Mutational analysis of a minibinder against a single-stranded DNA-binding protein

The target was the single-stranded DNA-binding protein of a Bacteroidota bacterium.

Target sequence: MRGVNKVILMGNVGSDPEIQTLEGGIKLAKFRLATTEGIKDKNGNRITEWHNIVAWRFLGEFCLKYVHKGDLVFIEGRLRTHSWNDANNNKHYKTEVIADTVNIHSKKESPRNNSETSITASVEAPVEPGSSDQSDDLPF

Starting minibinder sequence: GEEEDDADPEGLTYEQLMRRLRRIIARSGRADDYPPGDPRALRLLRRLLRQARRVLRVMRRNPRQYPRADRIFAAFFVEYLEEQIRRR

A model of the two together, with the target as the first chain:
């Protein structure tokens, strides 16, 4: 296969993850991640980019338990863009980061046992339910 | 074809063991490809649970090689599989 689809982000979680349970009991967690760059807008304010993070199945349940608003997290994943047409036949797009790795850096506001500041979770890219037939024998 | 990951994980390098764990995690999602109530999903999950437990055991026996974060991650996945089996 040619091409690279890799996203690396480090930033702060905007709100506690939201859980969704899909048909068949499949779970995913969604949260927004803020990255603030050195680029300033025309008013001199630093630009904050918001990223839509999706974690499937096990990684989603891991995020639900360990990711909280304000946490500093490191994400590796890949972009997934889906599109749809609205009632007026206008095409819309939404880009999400499908997380493969989540490294959680806890804030030092815990009064005890502050020697460990990170918890790392990593999975291979999970297959989204019903999105495509991703058998192990195809990409090659 | 998960026979490779049924083999005893004793003696694997750190990278090999973590790669095996990641494969087990990825395969666990395939339980969702079966219709509700299909016994193949449960058989798959039980096989993966055995494999995950073996990985966790190696990590616990070798705490200098496998930092606490790795052991917590693996233990949470074992609990996740146990719950997936209970839900079915």
């Amino acid at each position: 296969m040619r091409g690279v689809n890799k996203v690396i982000l480090m930033g702060n979680v905007g709100s506690d993850p939201e859980i969704q349970t899909l048909e068949g009991g499949i779970k995913l967690a969604k949260f927004r991640l803020a990255t603030t760059e050195g680029i300033k807008d025309k008013n001199g304010n630093r630009i904050t980019e918001w990223h839509n993070i999706v974690a499937w199945r096990f990684l989603g349940e891991f995020c639900l338990k360990y990711v909280h608003k304000g946490d500093l997290v490191f994400i590796e994943g890949r972009l997934r863009t889906h599109s749809w047409n609205d009632a007026n036949n206008n095409k819309h797009y939404k880009t999400e980061v499908i997380a493969d790795t989540v490294n959680i850096h806890s804030k030092k506001e815990s009064p005890r046992n502050n020697s460990e500041t990170s918890i790392t979770a990593s999975v291979e890219a999970p297959v989204e339910p019903g999105s495509s037939d991703q058998s192990d024998d195809l990409p090659f | 074809g998960e026979e490779e990951d049924d083999a005893d994980p004793e003696g694997l390098t750190y990278e090999q063991l973590m790669r095996r764990l990641r494969r087990i995690i990825a395969r666990s999602g395939r339980a969702d490809d079966y219709p509700p109530g299909d016994p193949r999903a449960l058989r798959l999950l039980r096989r993966l649970l055995r494999q995950a437990r073996r990985v966790l055991r190696v990590m616990r026996r070798n705490p200098r090689q496998y930092p606490r974060a790795d052991r917590i991650f693996a233990a949470f996945f074992v609990e996740y599989l146990e719950e997936q089996i209970r839900r079915r």

All structures and outcomes reported here were computed predictions rather than measurements.

The first variant, Phe77Val+Tyr80Lys, altered two aromatic residues in helix 4 of the binder. In the starting design, which served as the parent, both rested against target Phe58, and Tyr80 also met target Arg57 and Glu61. The variant was predicted to bind far more weakly than the parent and was discarded. It could not be placed reliably on the target, perhaps because two rings covering Phe58 had been removed together.

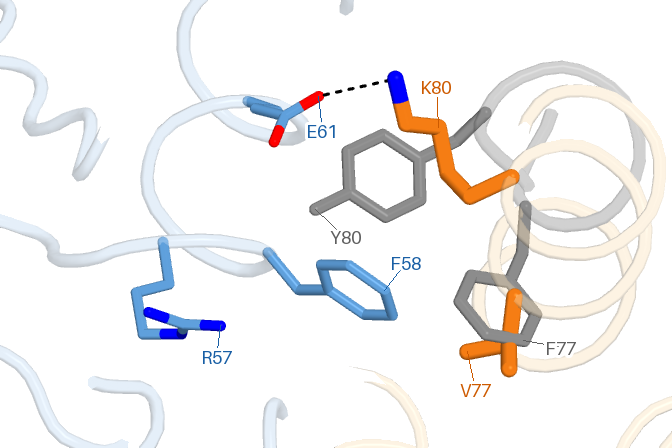
Phe77Val+Tyr80Lys beside target Arg57, Phe58 and Glu61, with old side chains in gray, new ones in orange and target residues in blue. Dashes in these pictures mark polar contacts in a single prediction; a bond that most other predictions lack is treated as absent in the text.

Tyr80Lys was next made alone, replacing the ring that lay against target Arg57, Phe58 and Glu61. Applied to the parent, it was predicted to be highly detrimental, and no dependable binding mode emerged. Although lysine could in principle pair with Glu61, it probably lacked the flat surface this site favored and may have been repelled by Arg57.

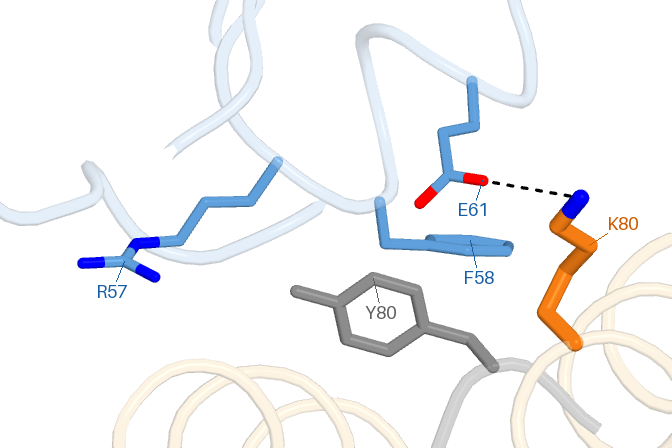
Tyr80Lys beside target Arg57, Phe58 and Glu61.

Arg68His+Arg87Trp replaced two arginines in helix 4. Arg68 only grazed target Glu116, whereas Arg87 formed a salt bridge with target Glu61 while lying near the like charge of target Lys27. For predicted binding, the pair was strongly unfavorable and was dropped. The binder's position became uncertain, and the loss could not be assigned to either mutation.

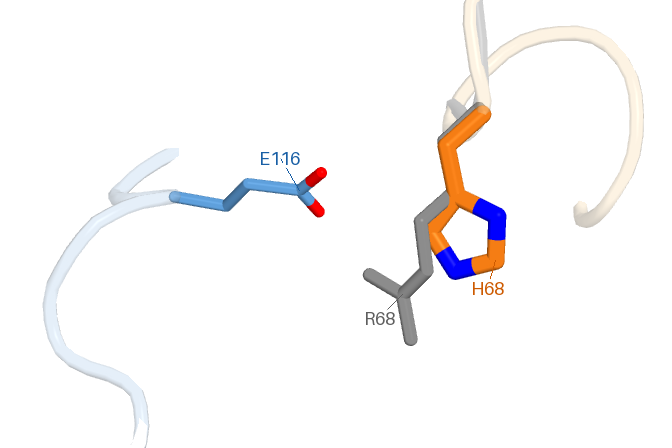
Arg68His overlaid on the parent's pose, with target Glu116.

Gln65Arg+Glu82Arg changed a loop residue and a helix 4 residue of the binder, neither in steady contact with the target. With these mutations the binder was expected to bind more readily, and it became the parent. The pose shifted, but neither arginine made a lasting contact, so the contacts did not explain the gain. The added positive charge may have acted at a distance.

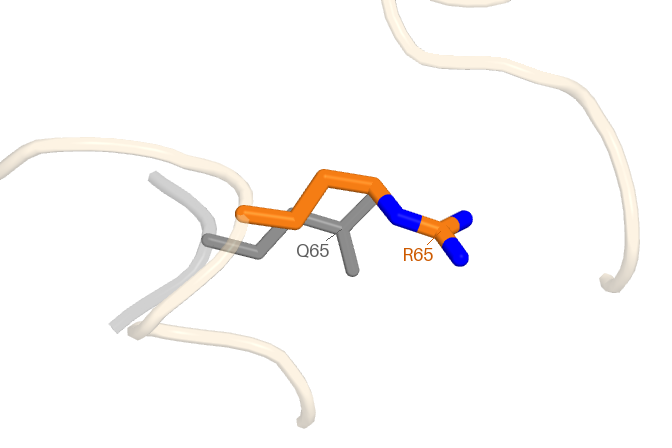
Gln65Arg, with no target residue close enough to be drawn.

In Phe73Tyr+Arg87Tyr, both in helix 4, the outgoing Phe73 contacted target Phe58, Phe62 and Ala121, and Arg87 still paired with target Glu61 near Lys27. The variant was predicted to be an improvement and was carried forward. In a different pose, Tyr73 lay against Phe58, Leu59 and Phe62 of the target helix, while Tyr87 had no steady partner. The salt bridge thus appeared dispensable. Either the new packing or relief of the repulsion from Lys27 could have helped.

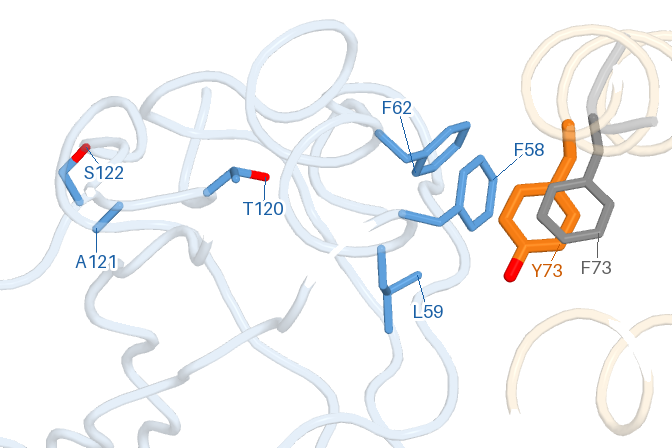
Phe73Tyr among target Phe58, Leu59, Phe62 and Ala121.

Phe76Val+Phe77Ile put branched aliphatic side chains into helix 4. Phe76 had spanned target Phe58, Glu61, Phe62, Lys65 and Tyr66, and Phe77 had adjoined Phe58. Computed binding was much weaker than the parent's, with no well-defined complex. Valine and isoleucine are hydrophobic, but they are smaller than phenylalanine and probably left this face of the target helix poorly covered.

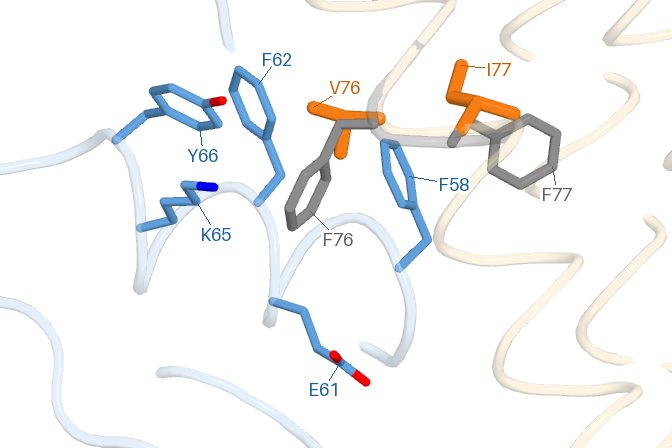
Phe76Val+Phe77Ile overlaid on the parent's pose, with target Phe58, Glu61, Phe62, Lys65 and Tyr66.

Tyr73His+Tyr80Phe exchanged two binder tyrosines, the first touching target Phe58, Leu59 and Phe62 and the second target Arg57, Phe58 and Glu61. The combination was predicted to be severely detrimental, and the binder found no reliable position. The smaller, more polar ring at 73, the missing hydroxyl at 80, or both could have been responsible.

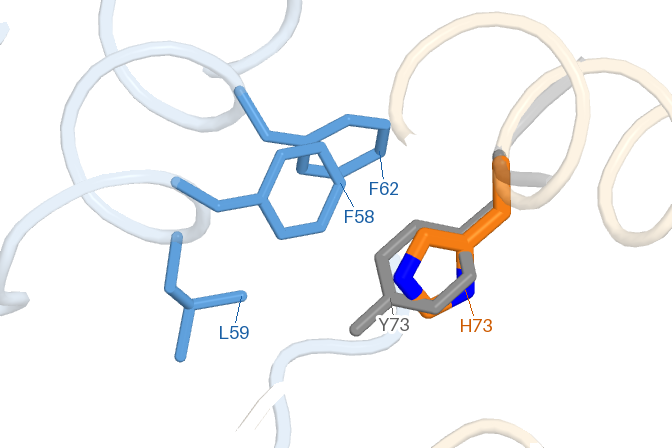
Tyr73His overlaid on the parent's pose, with target Phe58, Leu59 and Phe62.

Arg22Gln+Phe76Tyr altered a helix 2 residue that brushed target Thr101 and the ring that lay among target Phe58, Glu61, Phe62, Lys65 and Tyr66. In terms of modelled binding, it was very harmful. No trustworthy arrangement remained to inspect. The added hydroxyl might have crowded the site, but its effect was not separated from the loss of binder Arg22.

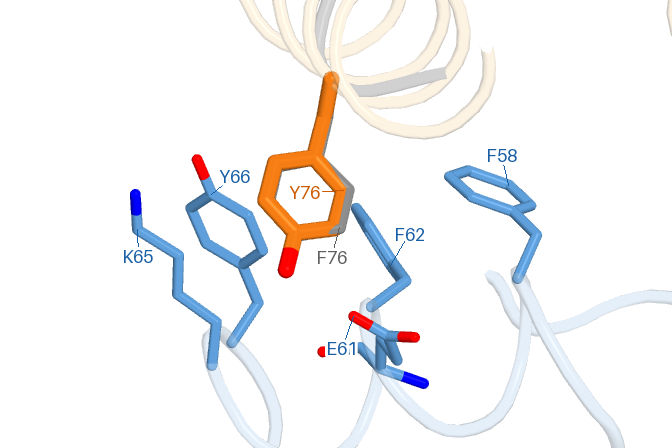
Phe76Tyr overlaid on the parent's pose, with target Phe58, Glu61, Phe62, Lys65 and Tyr66.

Ile25Phe+Tyr80Arg changed residues that approached target Phe58 from helices 2 and 4, with Tyr80 also reaching target Arg57 and Glu61. The resulting binder was expected to bind far less readily, and its placement was unresolved. A bulkier residue at 25 may have obstructed Phe58, while arginine at 80, like lysine earlier, traded a ring for a positive charge near Arg57.

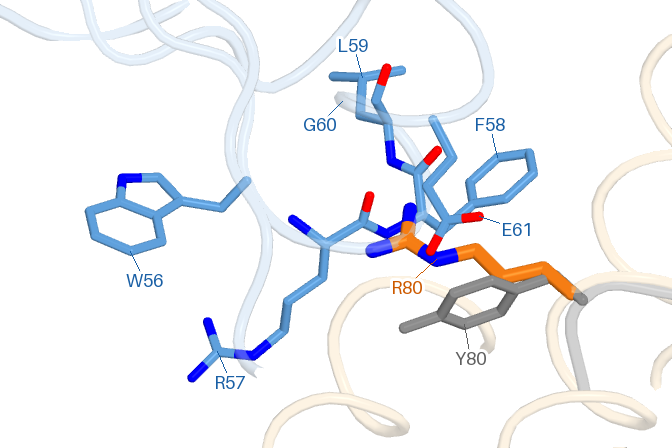
Tyr80Arg overlaid on the parent's pose, with target residues Trp56 to Glu61.

Gly29Asp+Asp32Ile moved an acidic side chain along helix 2. Gly29 had scarcely reached target Arg57, whereas Asp32 formed a salt bridge with it and leaned on target Ile26. The prediction was a large setback. The binder adopted another pose, in which Asp29 touched Arg57 without a salt bridge and Ile32 made no stable contact. The relocated carboxylate apparently could not stand in for the original.

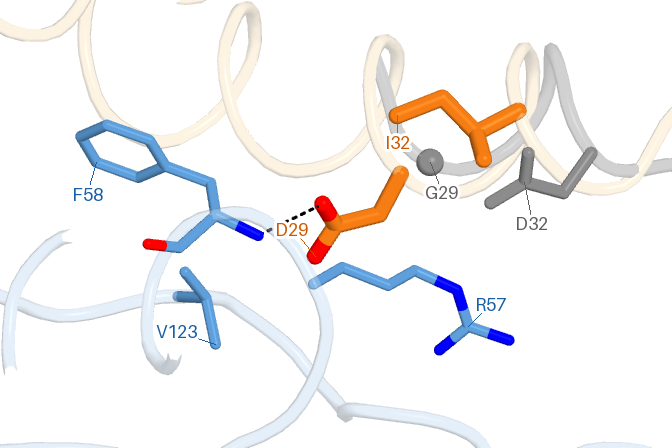
Gly29Asp+Asp32Ile near target Arg57, Phe58 and Val123, with the parent overlaid on the new pose.

Tyr73Asn placed a short amide where the binder's ring had met target Phe58, Leu59 and Phe62. This variant was predicted to bind far more weakly than the parent and gave no credible complex. Asparagine was probably too short to maintain the packing, and its low helix propensity may have added to the cost.

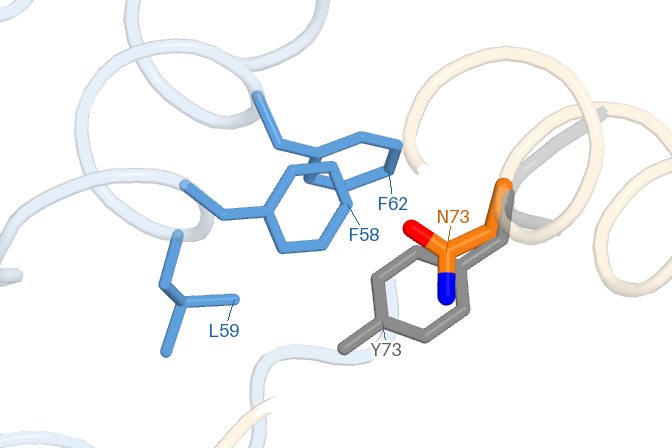
Tyr73Asn overlaid on the parent's pose, with target Phe58, Leu59 and Phe62.

Phe76Met substituted a flexible hydrophobic chain for the ring contacting target Phe58, Glu61, Phe62, Lys65 and Tyr66. It was predicted to be strongly detrimental. Met76 kept the same neighbors in a shifted pose, while binder Ile72 lost target Tyr66 and binder Arg68 gained a salt bridge to target Glu124. Touching the same residues was evidently insufficient, perhaps because methionine gave up aromatic packing without adding polar bonds of its own.

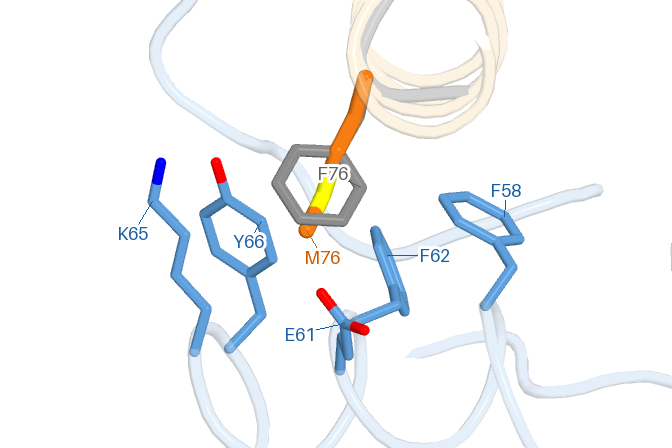
Phe76Met near target Phe58, Glu61, Phe62, Lys65 and Tyr66, with the parent overlaid on the new pose.

Ile25Val+Phe76Glu shortened a side chain resting on target Phe58 and put an acid in place of the ring that spanned the target helix from Phe58 to Tyr66. As far as predicted binding went, it was roughly neutral, and the parent was retained. The pose shifted, with Val25 still on Phe58. Glu76 lay against target Phe58, Phe62, Lys65 and Tyr66, forming a salt bridge with Lys65 and a hydrogen bond to Tyr66. These bonds plausibly compensated for the lost ring.

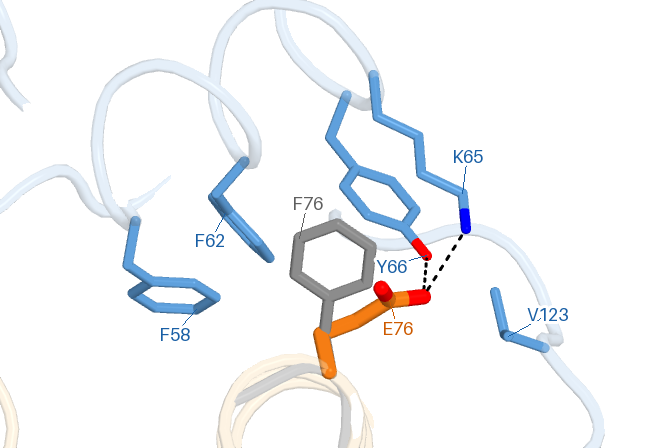
Phe76Glu near target Phe58, Phe62, Lys65 and Tyr66, with the parent overlaid on the new pose.

Arg22Met removed a charge from helix 2 at a position in marginal contact with target Thr101. The binder was then expected to engage the target much less readily. It sat differently, with Met22 only skimming target Asp100 and Thr101. Such faint contacts did not account for the loss, although arginine may have contributed longer-range attraction to acidic target residues.

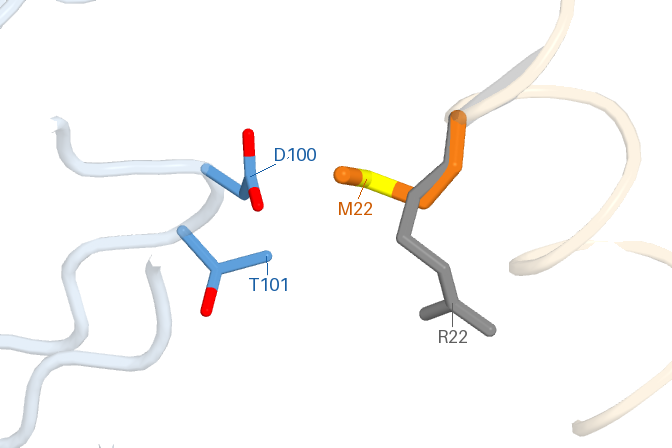
Arg22Met near target Asp100 and Thr101, with the parent overlaid on the new pose.

Asp32Phe+Phe77Leu replaced the aspartate that touched target Ile26 and paired with target Arg57, together with one of the rings on target Phe58. It was predicted to be a major setback. In an altered pose, Phe32 lay against Ile26 and Arg57, and Leu77 still reached Phe58. Nonpolar contact may have been a poor substitute for the salt bridge, though the loss of the ring at 77 could also have mattered.

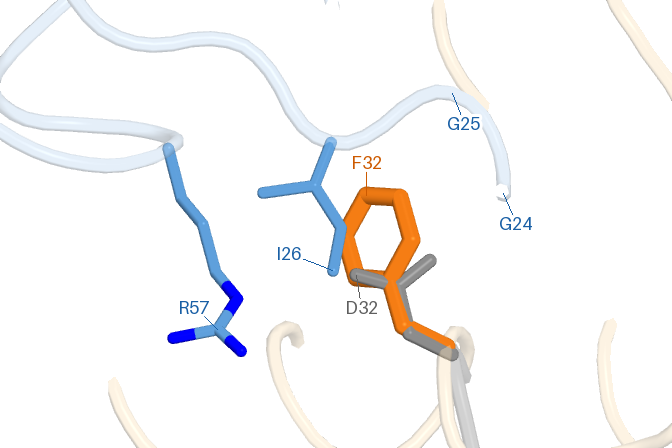
Asp32Phe near target Ile26 and Arg57, with the parent overlaid on the new pose.

Phe76His+Phe77Tyr made two neighboring binder rings more polar. Both had contacted target Phe58, and Phe76 had also met target Glu61, Phe62, Lys65 and Tyr66. Modelled binding was far weaker than that of the parent. The pose changed, leaving Tyr77 on Phe58 and His76 on only Phe58 and Tyr66. Histidine seemed to offer neither the coverage of phenylalanine nor the charge pairing of glutamate, but its effect was not isolated.

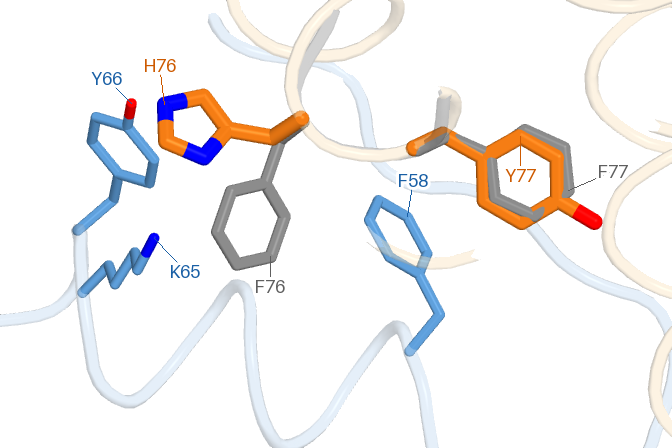
Phe76His+Phe77Tyr near target Phe58, Lys65 and Tyr66, with the parent overlaid on the new pose.

Phe77Tyr alone added a hydroxyl to the ring adjoining target Phe58. Applied to the parent, it was predicted to be highly detrimental, and the binder could no longer be positioned with confidence. The site may have lacked room or a hydrogen-bonding partner for the hydroxyl. This mutation could therefore have explained much of the preceding result.

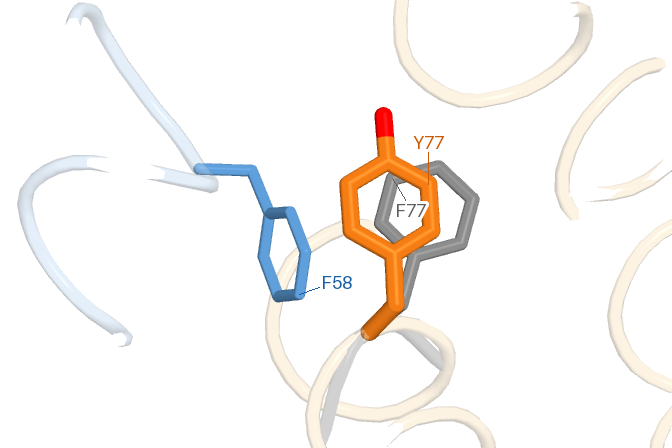
Phe77Tyr overlaid on the parent's pose, with target Phe58.

Tyr73Gln introduced an amide in place of the ring that touched target Phe58, Leu59 and Phe62. For predicted binding it was beneficial, and the variant became the parent. After a shift in pose, Gln73 retained contact with Phe58 and Phe62 and formed a hydrogen bond to the backbone of Val102 in a target strand. Being one methylene longer than asparagine and better suited to a helix, glutamine probably could both lie along the rings and reach the strand.

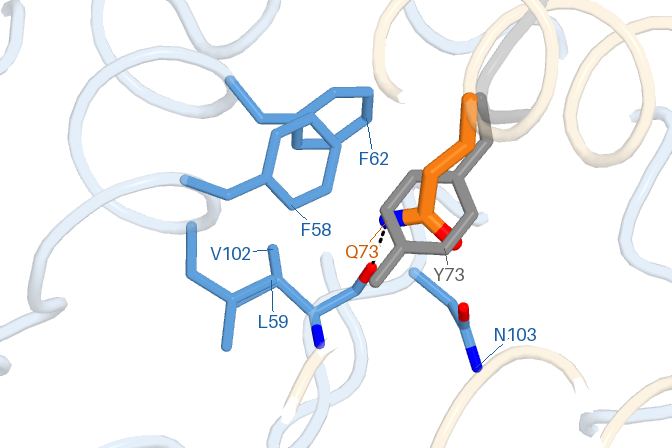
Tyr73Gln near target Phe58, Leu59, Phe62, Val102 and Asn103, with the previous parent overlaid on the new pose.

Ile72Trp+Tyr80Asn enlarged a helix 4 residue that contacted target Tyr66 and Glu128, and shortened another that now rested on target Phe58 and Glu61. The binder was expected to bind far less readily, and no reliable complex was obtained. Tryptophan may have been too bulky, and the result was also consistent with the earlier losses whenever Tyr80 was replaced.

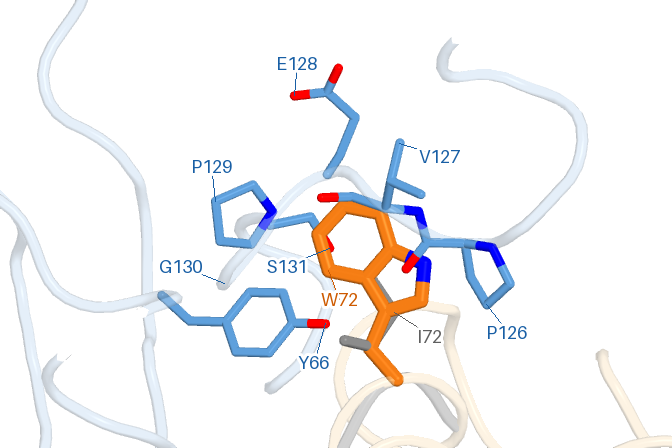
Ile72Trp overlaid on the parent's pose, with target Tyr66 and residues Pro126 to Ser131.

The best design overall was Gln65Arg+Phe73Gln+Glu82Arg+Arg87Tyr, in which position 73 had passed through tyrosine. It was predicted to bind far better than the starting design, and its interface was modelled with confidence.

Final minibinder sequence: GEEEDDADPEGLTYEQLMRRLRRIIARSGRADDYPPGDPRALRLLRRLLRQARRVLRVMRRNPRRYPRADRIQAAFFVEYLREQIRYR

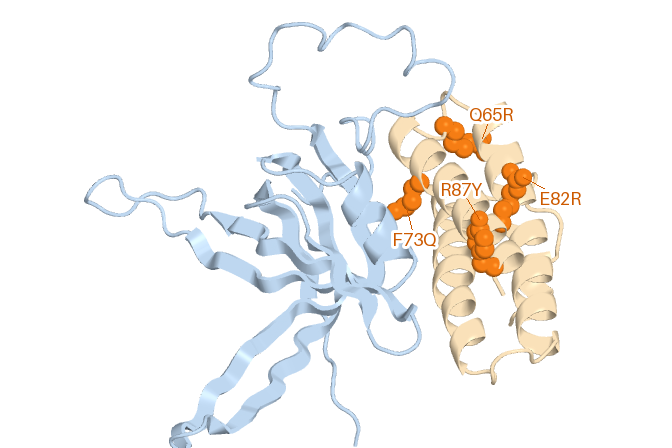
The final complex, with the target in pale blue, the binder in pale orange and side chains that differ from the start as orange spheres.

Taken together, the predictions favored a binder that surrounded target Phe58 using positions 25, 73, 76, 77 and 80. Phe77 and Tyr80 were preferred to every alternative tried, and either Phe77Tyr or Tyr80Lys alone caused a large predicted loss. Position 76 favored phenylalanine across the target helix, although glutamate bonded to target Lys65 and Tyr66 was tolerated alongside valine in place of the similarly branched Ile25. Position 73 was best served by glutamine, which combined packing with a hydrogen bond to the target Val102 backbone. On the flanks, the favored design kept an acidic Asp32 against target Arg57 and an aliphatic Ile72 against target Tyr66.

The predictions argued against asparagine at 73, methionine at 76, a hydroxyl at 77 and positive charge at 80, and, from paired mutations only, against hydrophobic replacements for Asp32. They also favored retaining binder Arg22 and adding the Arg65 and Arg82 pair, even though these residues made little or no direct contact with the target.